# Designing a nanobody against a PH domain-containing protein

The target is a PH domain-containing protein from *Meloidogyne javanica*.

Target sequence: MSSLIKEGFIQRYKAGFLISNKWKSNYVVLYSDSTLAFFNNRGDGRPVETIYLKNVVPYTCVGFMCDRMPVRRPSLPQGVAVQRLVGIGMDPQASKVHWILFPSEQIL

Starting nanobody, numbered sequentially rather than by an antibody scheme: QVQLVESGGGLVQAGDSLRVSCAGSGFNFGNLDFGWFRQAPGKEREFVASISVYGSTEYADSVRGRFTISRDNAESMMYLQMNSLKPEDTAVYYCAAGLIIFSSATSEESYQYWGQGTQVTVSS

The two are predicted to dock like this:
């Protein structure tokens, strides 16, 4: 059985919205089986997105390394350090990327 | 296919130095965080040291000041320089790779890929 390892609030990029804020809060849970589950709200019963990290770690970039991905990273909110950014590419060509901002550079 | 291979273990005397190495292949070495863990006979595997993609390091208290972790992204190598070795350092040393931003540098769950281990034996 998988167990909860870590959880918390992050911001996930929502492309294609007409609203002024393209970064949306999600509650994220990391499980022991390398599953990363995203929820719109803490306490929701069903995730809106699930990622199996073991399959995508080779295509994932953190911080300034995101500029080396085969696709352009989104603009960051004013005053946000790029070290908070993670781009989870879903394949080697990064045809789909989940962009995440962590609350700080020191997510230990 | 992601691979990590440790080397450089061996038998040394207390007080000696030894460098163990970890070679990575099948991924972009510069994109990942790395750690060293060790397991002595009959004990749980424990954190030794980590180095982030930014070069930030962390050490277990038992090795701080004696061990130094480093990485060479151009050569796809990570190293653990072990000085002033003690019999208590005797263990199988494992290198590990992953992304610590999702959890912590000291948690095994942060590391998705692991080497086979290299034996370090420190005689008194």
């Amino acid at each position: 059985m998988s167990s909860l390892i870590k959880e918390g609030f992050i911001q996930r990029y929502k492309a294609g919205f007409l609203i002024s804020n393209k970064w949306k809060s999600n509650y994220v849970v990391l499980y022991s089986d390398s599953t990363l589950a995203f929820f719109n709200n803490r306490g929701d019963g069903r995730p809106v997105e699930t990622i199996y990290l073991k399959n995508v770690v080779p295509y994932t970039c953190v911080g300034f390394m995101c500029d080396r991905m085969p696709v352009r990273r989104p603009s960051l909110p004013q005053g946000v350090a790029v070290q908070r950014l993670v781009g989870i590419g879903m394949d080697p060509q990064a045809s789909k990327v989940h962009w995440i901002l962590f609350p700080s550079e020191q997510i230990l | 296919q992601v691979q990590l291979v440790e080397s450089g273990g061996g038998l040394v005397q207390a007080g000696d130095s030894l460098r163990v190495s970890c070679a990575g292949s099948g991924f972009n070495f510069g994109n990942l965080d790395f750690g060293w863990f060790r397991q002595a006979p009959g004990k749980e595997r424990e954190f030794v040291a980590s180095i982030s993609v930014y070069g930030s390091t962390e050490y277990a208290d038992s090795v701080r000041g004696r061990f130094t972790i480093s990485r060479d992204n151009a050569e796809s190598m990570m190293y653990l320089q072990m000085n002033s070795l003690k019999p208590e350092d005797t263990a199988v040393y494992y290198c590990a790779a992953g992304l610590i931003i999702f959890s912590s540098a000291t948690s095994e769950e942060s590391y998705q890929y692991w080497g086979q281990g290299t034996q370090v034996t420190v005689s008194s």

All structures and outcomes here are computed predictions, and binding has not been measured.

## The CDR3 loop

The first design carries Y113K in CDR3 and is a poorer predicted binder. The nanobody's Tyr113 hydrogen-bonds to the backbone of target Lys54 and rests against Val57. With lysine, the complex cannot be modelled reliably, so the fate of these contacts is unknown. The starting sequence remains the working design.

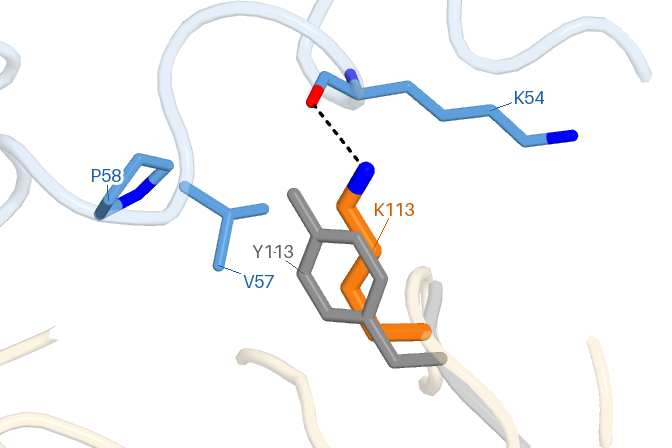
Y113K beside target Lys54, Val57 and Pro58, with the old side chain in gray, the new one in orange and target residues in blue. These views use one predicted model apiece and draw its polar contacts as dashes; some don't hold up in repeat predictions, and the text doesn't count them.

Pairing F102Y with Y113V, both in CDR3, is expected to hurt greatly. The nanobody's Phe102 sits among the target's hydrophobic Leu36, Leu53, Ile88 and Phe102, where a hydroxyl could be costly to bury. Valine at 113 cannot supply tyrosine's hydrogen bond. No dependable structure emerges, and neither mutation can be blamed alone. Both are dropped.

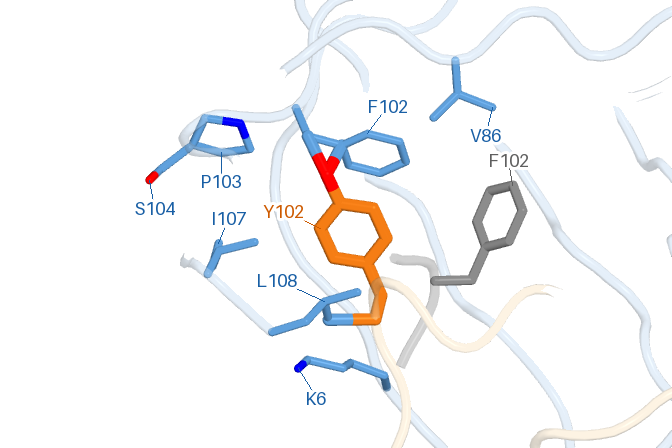
F102Y with target residues including Lys6, Val86, Phe102 and Ile107.

A105V, also in CDR3, weakens the modelled interaction and is discarded. The nanobody's Ala105 only grazes target Leu108. A branched side chain might crowd the loop, but the variant's placement is uncertain and the contacts offer no explanation.

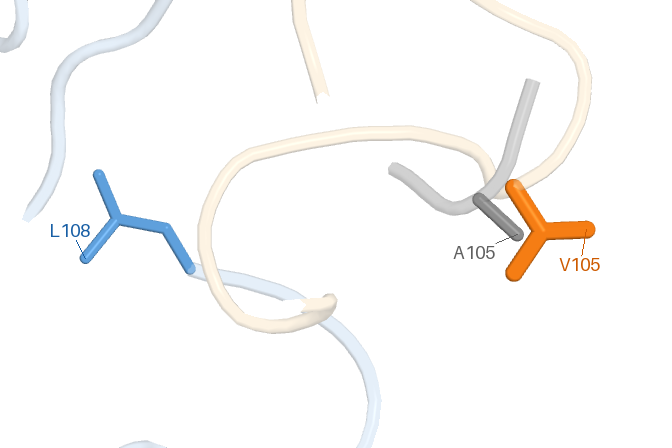
A105V next to target Leu108.

## CDR2 and CDR3 around target Phe64 and Val57

Y54F in CDR2 gives a better predicted binder and joins the working design. Tyrosine lies against target Val62, Phe64 and Gln83 and hydrogen-bonds to the backbone of Gly63. Phenylalanine gives up that bond but packs against all of these residues, while the nanobody's Tyr113 gains contact with target Pro58. The ring appears to matter more than the hydroxyl on this largely nonpolar patch.

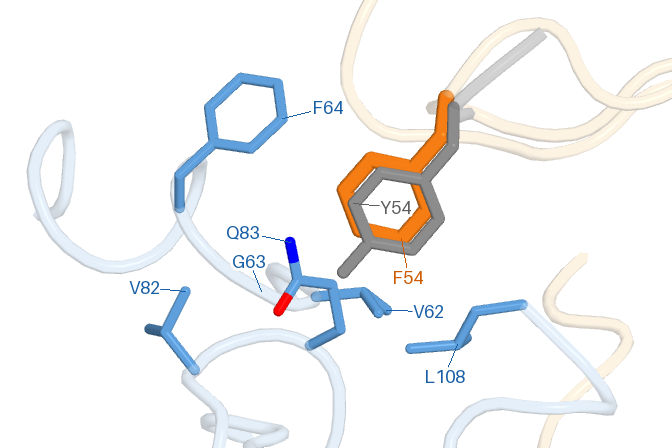
Y54F with target Val62, Gly63, Phe64 and Gln83.

With Q112H in CDR3, the modelled interaction gets stronger, and the mutation is kept. Glutamine touches target Lys54 and Val57, whereas histidine retains only Val57. Elsewhere, the nanobody's Val53 and Phe102 pick up contacts with target Val62 and Val86, respectively, and its Tyr113 loses the hydrogen bond to Lys54. The benefit may come from a resettling of the whole interface.

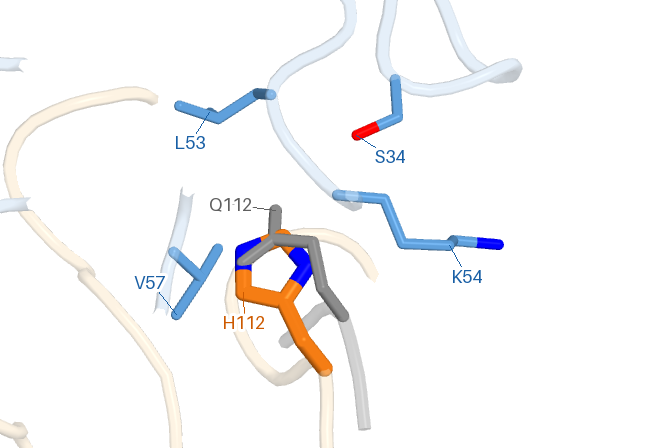
Q112H among target Ser34, Leu53, Lys54 and Val57.

F54L in CDR2 makes a much poorer predicted binder, so phenylalanine stays. Leucine still meets target Phe64 and Gln83 and reaches Leu108, but it leaves Val62 and Gly63. The nanobody's Phe102 also loses target Val86. Hydrophobicity alone seems insufficient here, perhaps because a branched chain cannot cover the surface as a flat ring does.

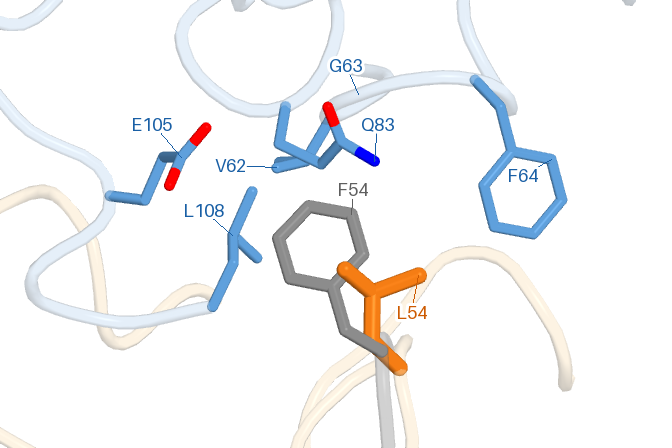
F54L with target Val62, Gly63, Phe64, Gln83 and Leu108.

The CDR3 mutation L99W greatly weakens the modelled interaction and is rejected. The nanobody's Leu99 fits against target Val57 and Thr60. Tryptophan may be too bulky for that space, although there is no trustworthy model of the variant to confirm it.

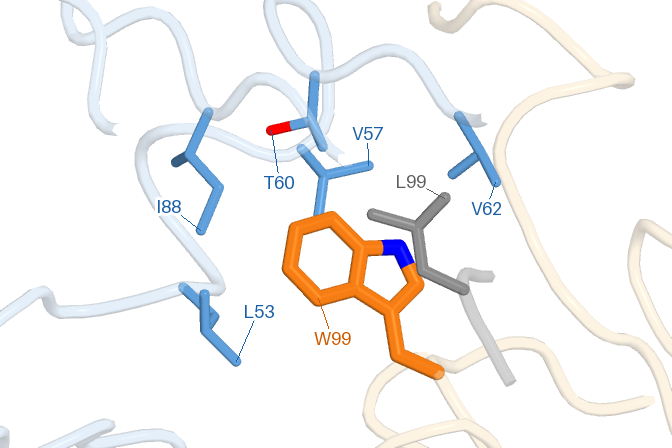
L99W near target Leu53, Val57, Thr60, Val62 and Ile88.

F54G in CDR2 is expected to hurt and is not kept. Removing the ring leaves this position with no stable hold on the patch around target Phe64, and the neighbouring nanobody residue Val53 loses target Val62. A new hydrogen bond from the nanobody's Asn31 to the backbone of target Thr60 apparently does not compensate.

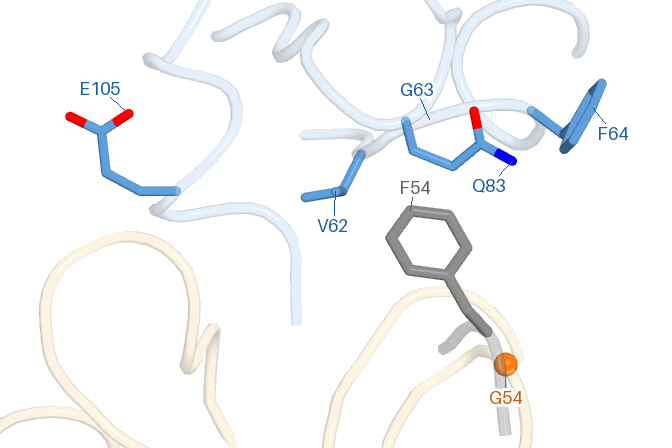
F54G facing target Val62, Gly63, Phe64 and Gln83.

S56R, further along CDR2, leaves predicted binding essentially unchanged. Serine has no consistent partner, while arginine reaches target Leu108. An added contact need not be an advantage, possibly because restraining a long, flexible side chain has its own cost. The working design keeps serine.

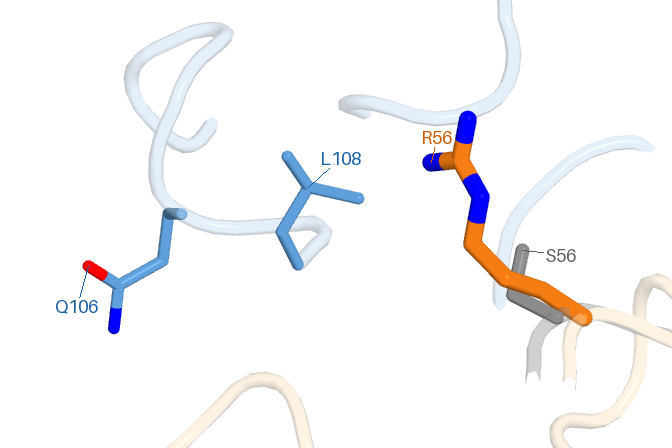
S56R near target Gln106 and Leu108.

With F54S in CDR2, the modelled interaction gets much weaker, and the mutation is dropped. Like glycine, serine forfeits the ring's packing and the contact between the nanobody's Val53 and target Val62. Taken together, the variants suggest that position 54 needs an aromatic ring. The contacts do not explain why glycine costs less than serine or leucine.

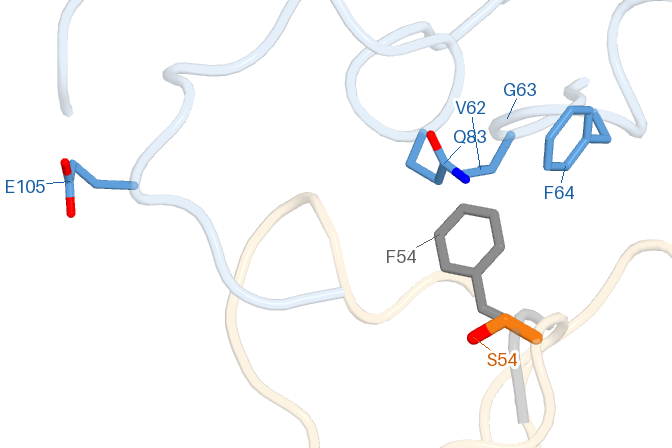
F54S opposite target Val62, Gly63, Phe64 and Gln83.

## CDR1 and CDR3 along target Lys54 to Met65

The next design combines N31A and L32P in CDR1 and is a better predicted binder. The nanobody's Asn31 only brushes target Thr60, Cys61 and Met65. Alanine packs against Met65, and its backbone hydrogen-bonds to that of Thr60. Proline at 32, like the leucine it replaces, just skims target Val57.

Nearby, the nanobody's Phe27 gains target Val57 and its Asn28 gains Pro58 and Tyr59, although its Val53 loses Val62. Proline restricts the backbone and may hold CDR1 in a helpful shape, but this design cannot divide the credit between the mutations. Both are carried forward.

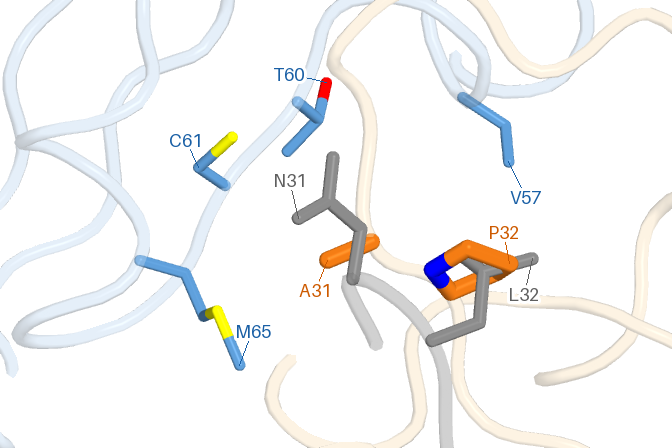
N31A and L32P with target Val57, Thr60, Cys61 and Met65.

Y113Q in CDR3 is expected to hurt severely and is set aside. In the working design, Tyr113 again hydrogen-bonds to the backbone of target Lys54, and it lies against both Lys54 and Val57. Glutamine can donate a hydrogen bond but has no broad ring for packing. That may be the problem, though the variant yields no reliable binding geometry.

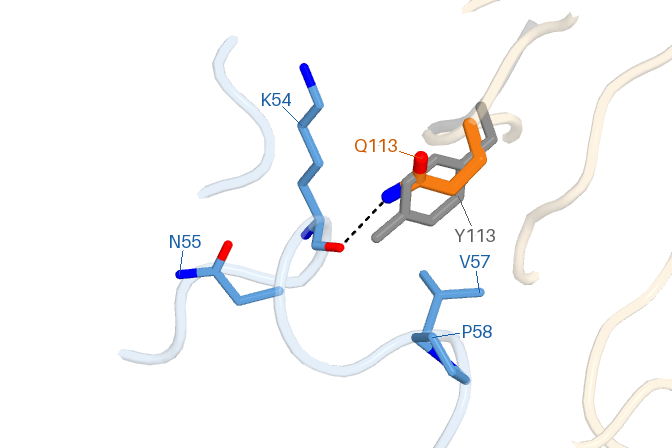
Y113Q beside target Lys54, Asn55, Val57 and Pro58.

L99M in CDR3 produces a poorer predicted binder, so leucine remains. Methionine preserves the contacts with target Val57 and Thr60 and adds Leu53, but the nanobody's His112 loses its own contact with Leu53. Together with the tryptophan result, this suggests that leucine's compact shape suits the site better than extra reach.

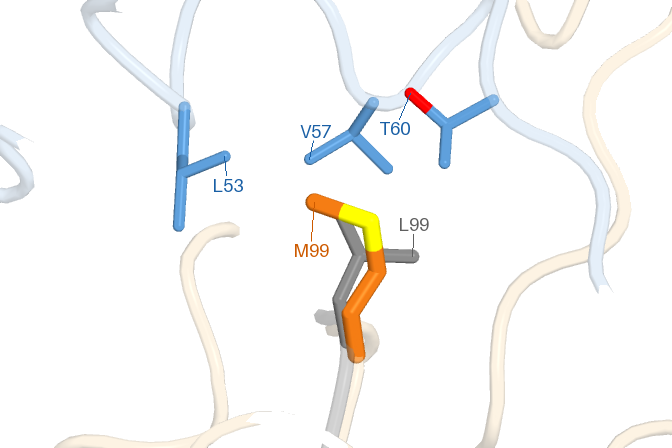
L99M against target Leu53, Val57 and Thr60.

## Contacts near target Ile5, Val57 and Ile88

E109Y in CDR3 strengthens the modelled interaction and enters the working design. Glutamate touches target Ile5, while tyrosine spans Ile5 and Ser32. The nanobody's His112 also gains contact with target Ser34. An uncharged ring is plausibly a better neighbour for isoleucine than a carboxylate, which prefers to stay in water.

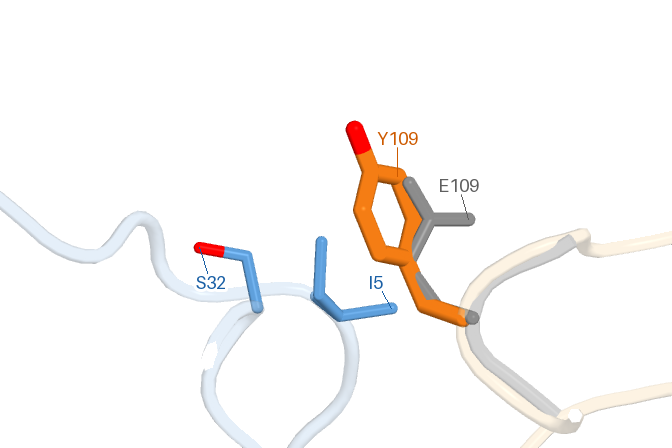
E109Y with target Ile5 and Ser32.

P32L restores the original CDR1 leucine and gives a much poorer predicted binder. Leucine meets target Val57 more fully than proline does, but the other loops rearrange their contacts. The nanobody's Val53 gains target Val62, its Phe54 trades Met65 for Gly63 and Gln83, and its His112 loses Ser34 and Lys54. This reversal isolates the proline, which matters when Ala31 is present, probably by shaping the loop. Proline is retained.

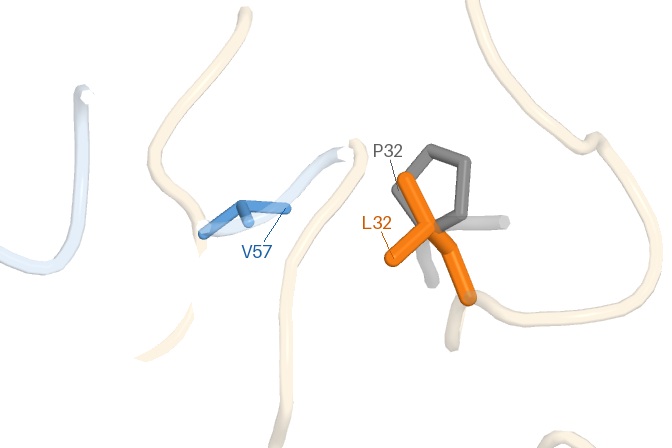
P32L next to target Val57.

Y113K, now made in CDR3 of the updated working design, sharply weakens the modelled interaction and is rejected. Lysine keeps both the packing and the backbone hydrogen bond with target Lys54 but loses Val57. The nanobody's Phe54, Ile101 and Phe102 also lose target Met65, Val62 and Ile88, respectively. As glutamine suggested, hydrogen bonding seems unable to replace the ring.

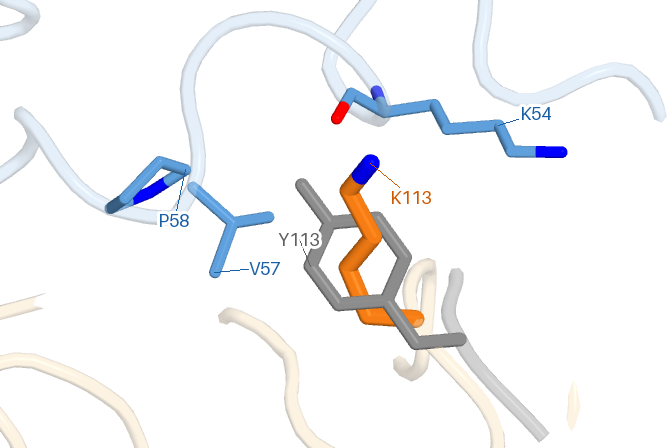
Y113K with target Lys54, Val57 and Pro58.

I101W in CDR3 is expected to hurt substantially, and isoleucine stays. The nanobody's Ile101 contacts target Val62, Val86, Phe102 and Leu108. Tryptophan exchanges Val62 for Thr60 and Ile88, while the nanobody's Phe102 loses Ile88. The large ring may gain its contacts at its neighbour's expense.

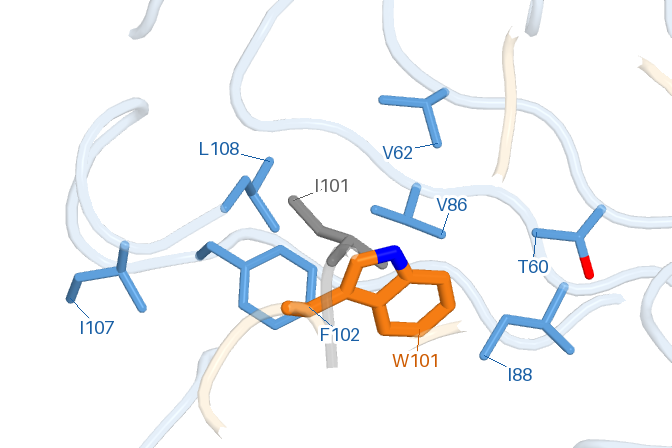
I101W among target Thr60, Val62, Val86, Ile88, Phe102 and Leu108.

Combining G98Y and Y109W in CDR3 makes a far poorer predicted binder, and neither is kept. The nanobody's Gly98 has no lasting target contact, while its Tyr109 covers target Ile5 and Ser32. The variant cannot be placed with confidence. Replacing glycine might distort the loop, or tryptophan might fit badly, but the effects cannot be separated.

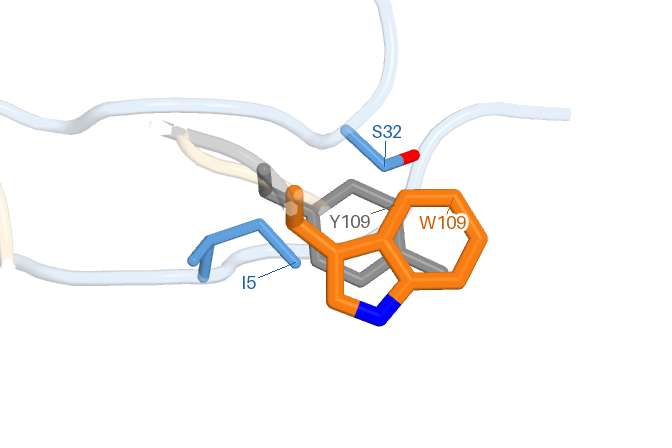
Y109W, laid onto the earlier design's pose, beside target Ile5 and Ser32.

## The whole interface

The best design carries N31A, L32P, Y54F, E109Y and Q112H. It is a far better predicted binder than the starting nanobody, and its interface is modelled with confidence.

Final sequence: QVQLVESGGGLVQAGDSLRVSCAGSGFNFGAPDFGWFRQAPGKEREFVASISVFGSTEYADSVRGRFTISRDNAESMMYLQMNSLKPEDTAVYYCAAGLIIFSSATSEYSYHYWGQGTQVTVSS

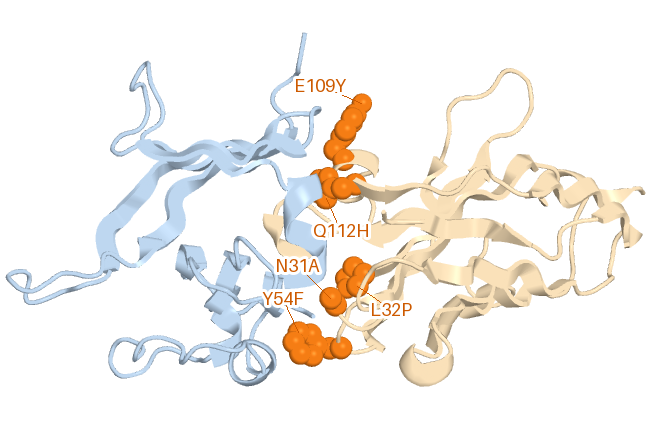
The final complex, with the target in pale blue, the nanobody in pale orange and side chains that differ from the start as orange spheres.

The predictions favor a closely fitted hydrophobic core in CDR3. The nanobody's Leu99 covers target Val57 and Thr60, its Ile101 lies against Val62, Val86, Phe102 and Leu108, and its Phe102 sits among Leu36, Leu53, Ile88, Ile100 and the target's own Phe102.

Around this core they favor rings: phenylalanine at 54 against target Val62, Phe64 and Met65, tyrosine at 109 against Ile5 and Ser32, and tyrosine at 113 against Lys54 and Val57. Histidine at 112 ends up hydrogen-bonded to target Ser34. In CDR1, the preference is for alanine at 31 together with proline at 32.

The predictions argue against nonaromatic residues at 54 or 113, tryptophan at 99 or 101, methionine at 99 and valine at 105. On this target, a side chain that adds contacts can still hurt predicted binding when its neighbours lose theirs.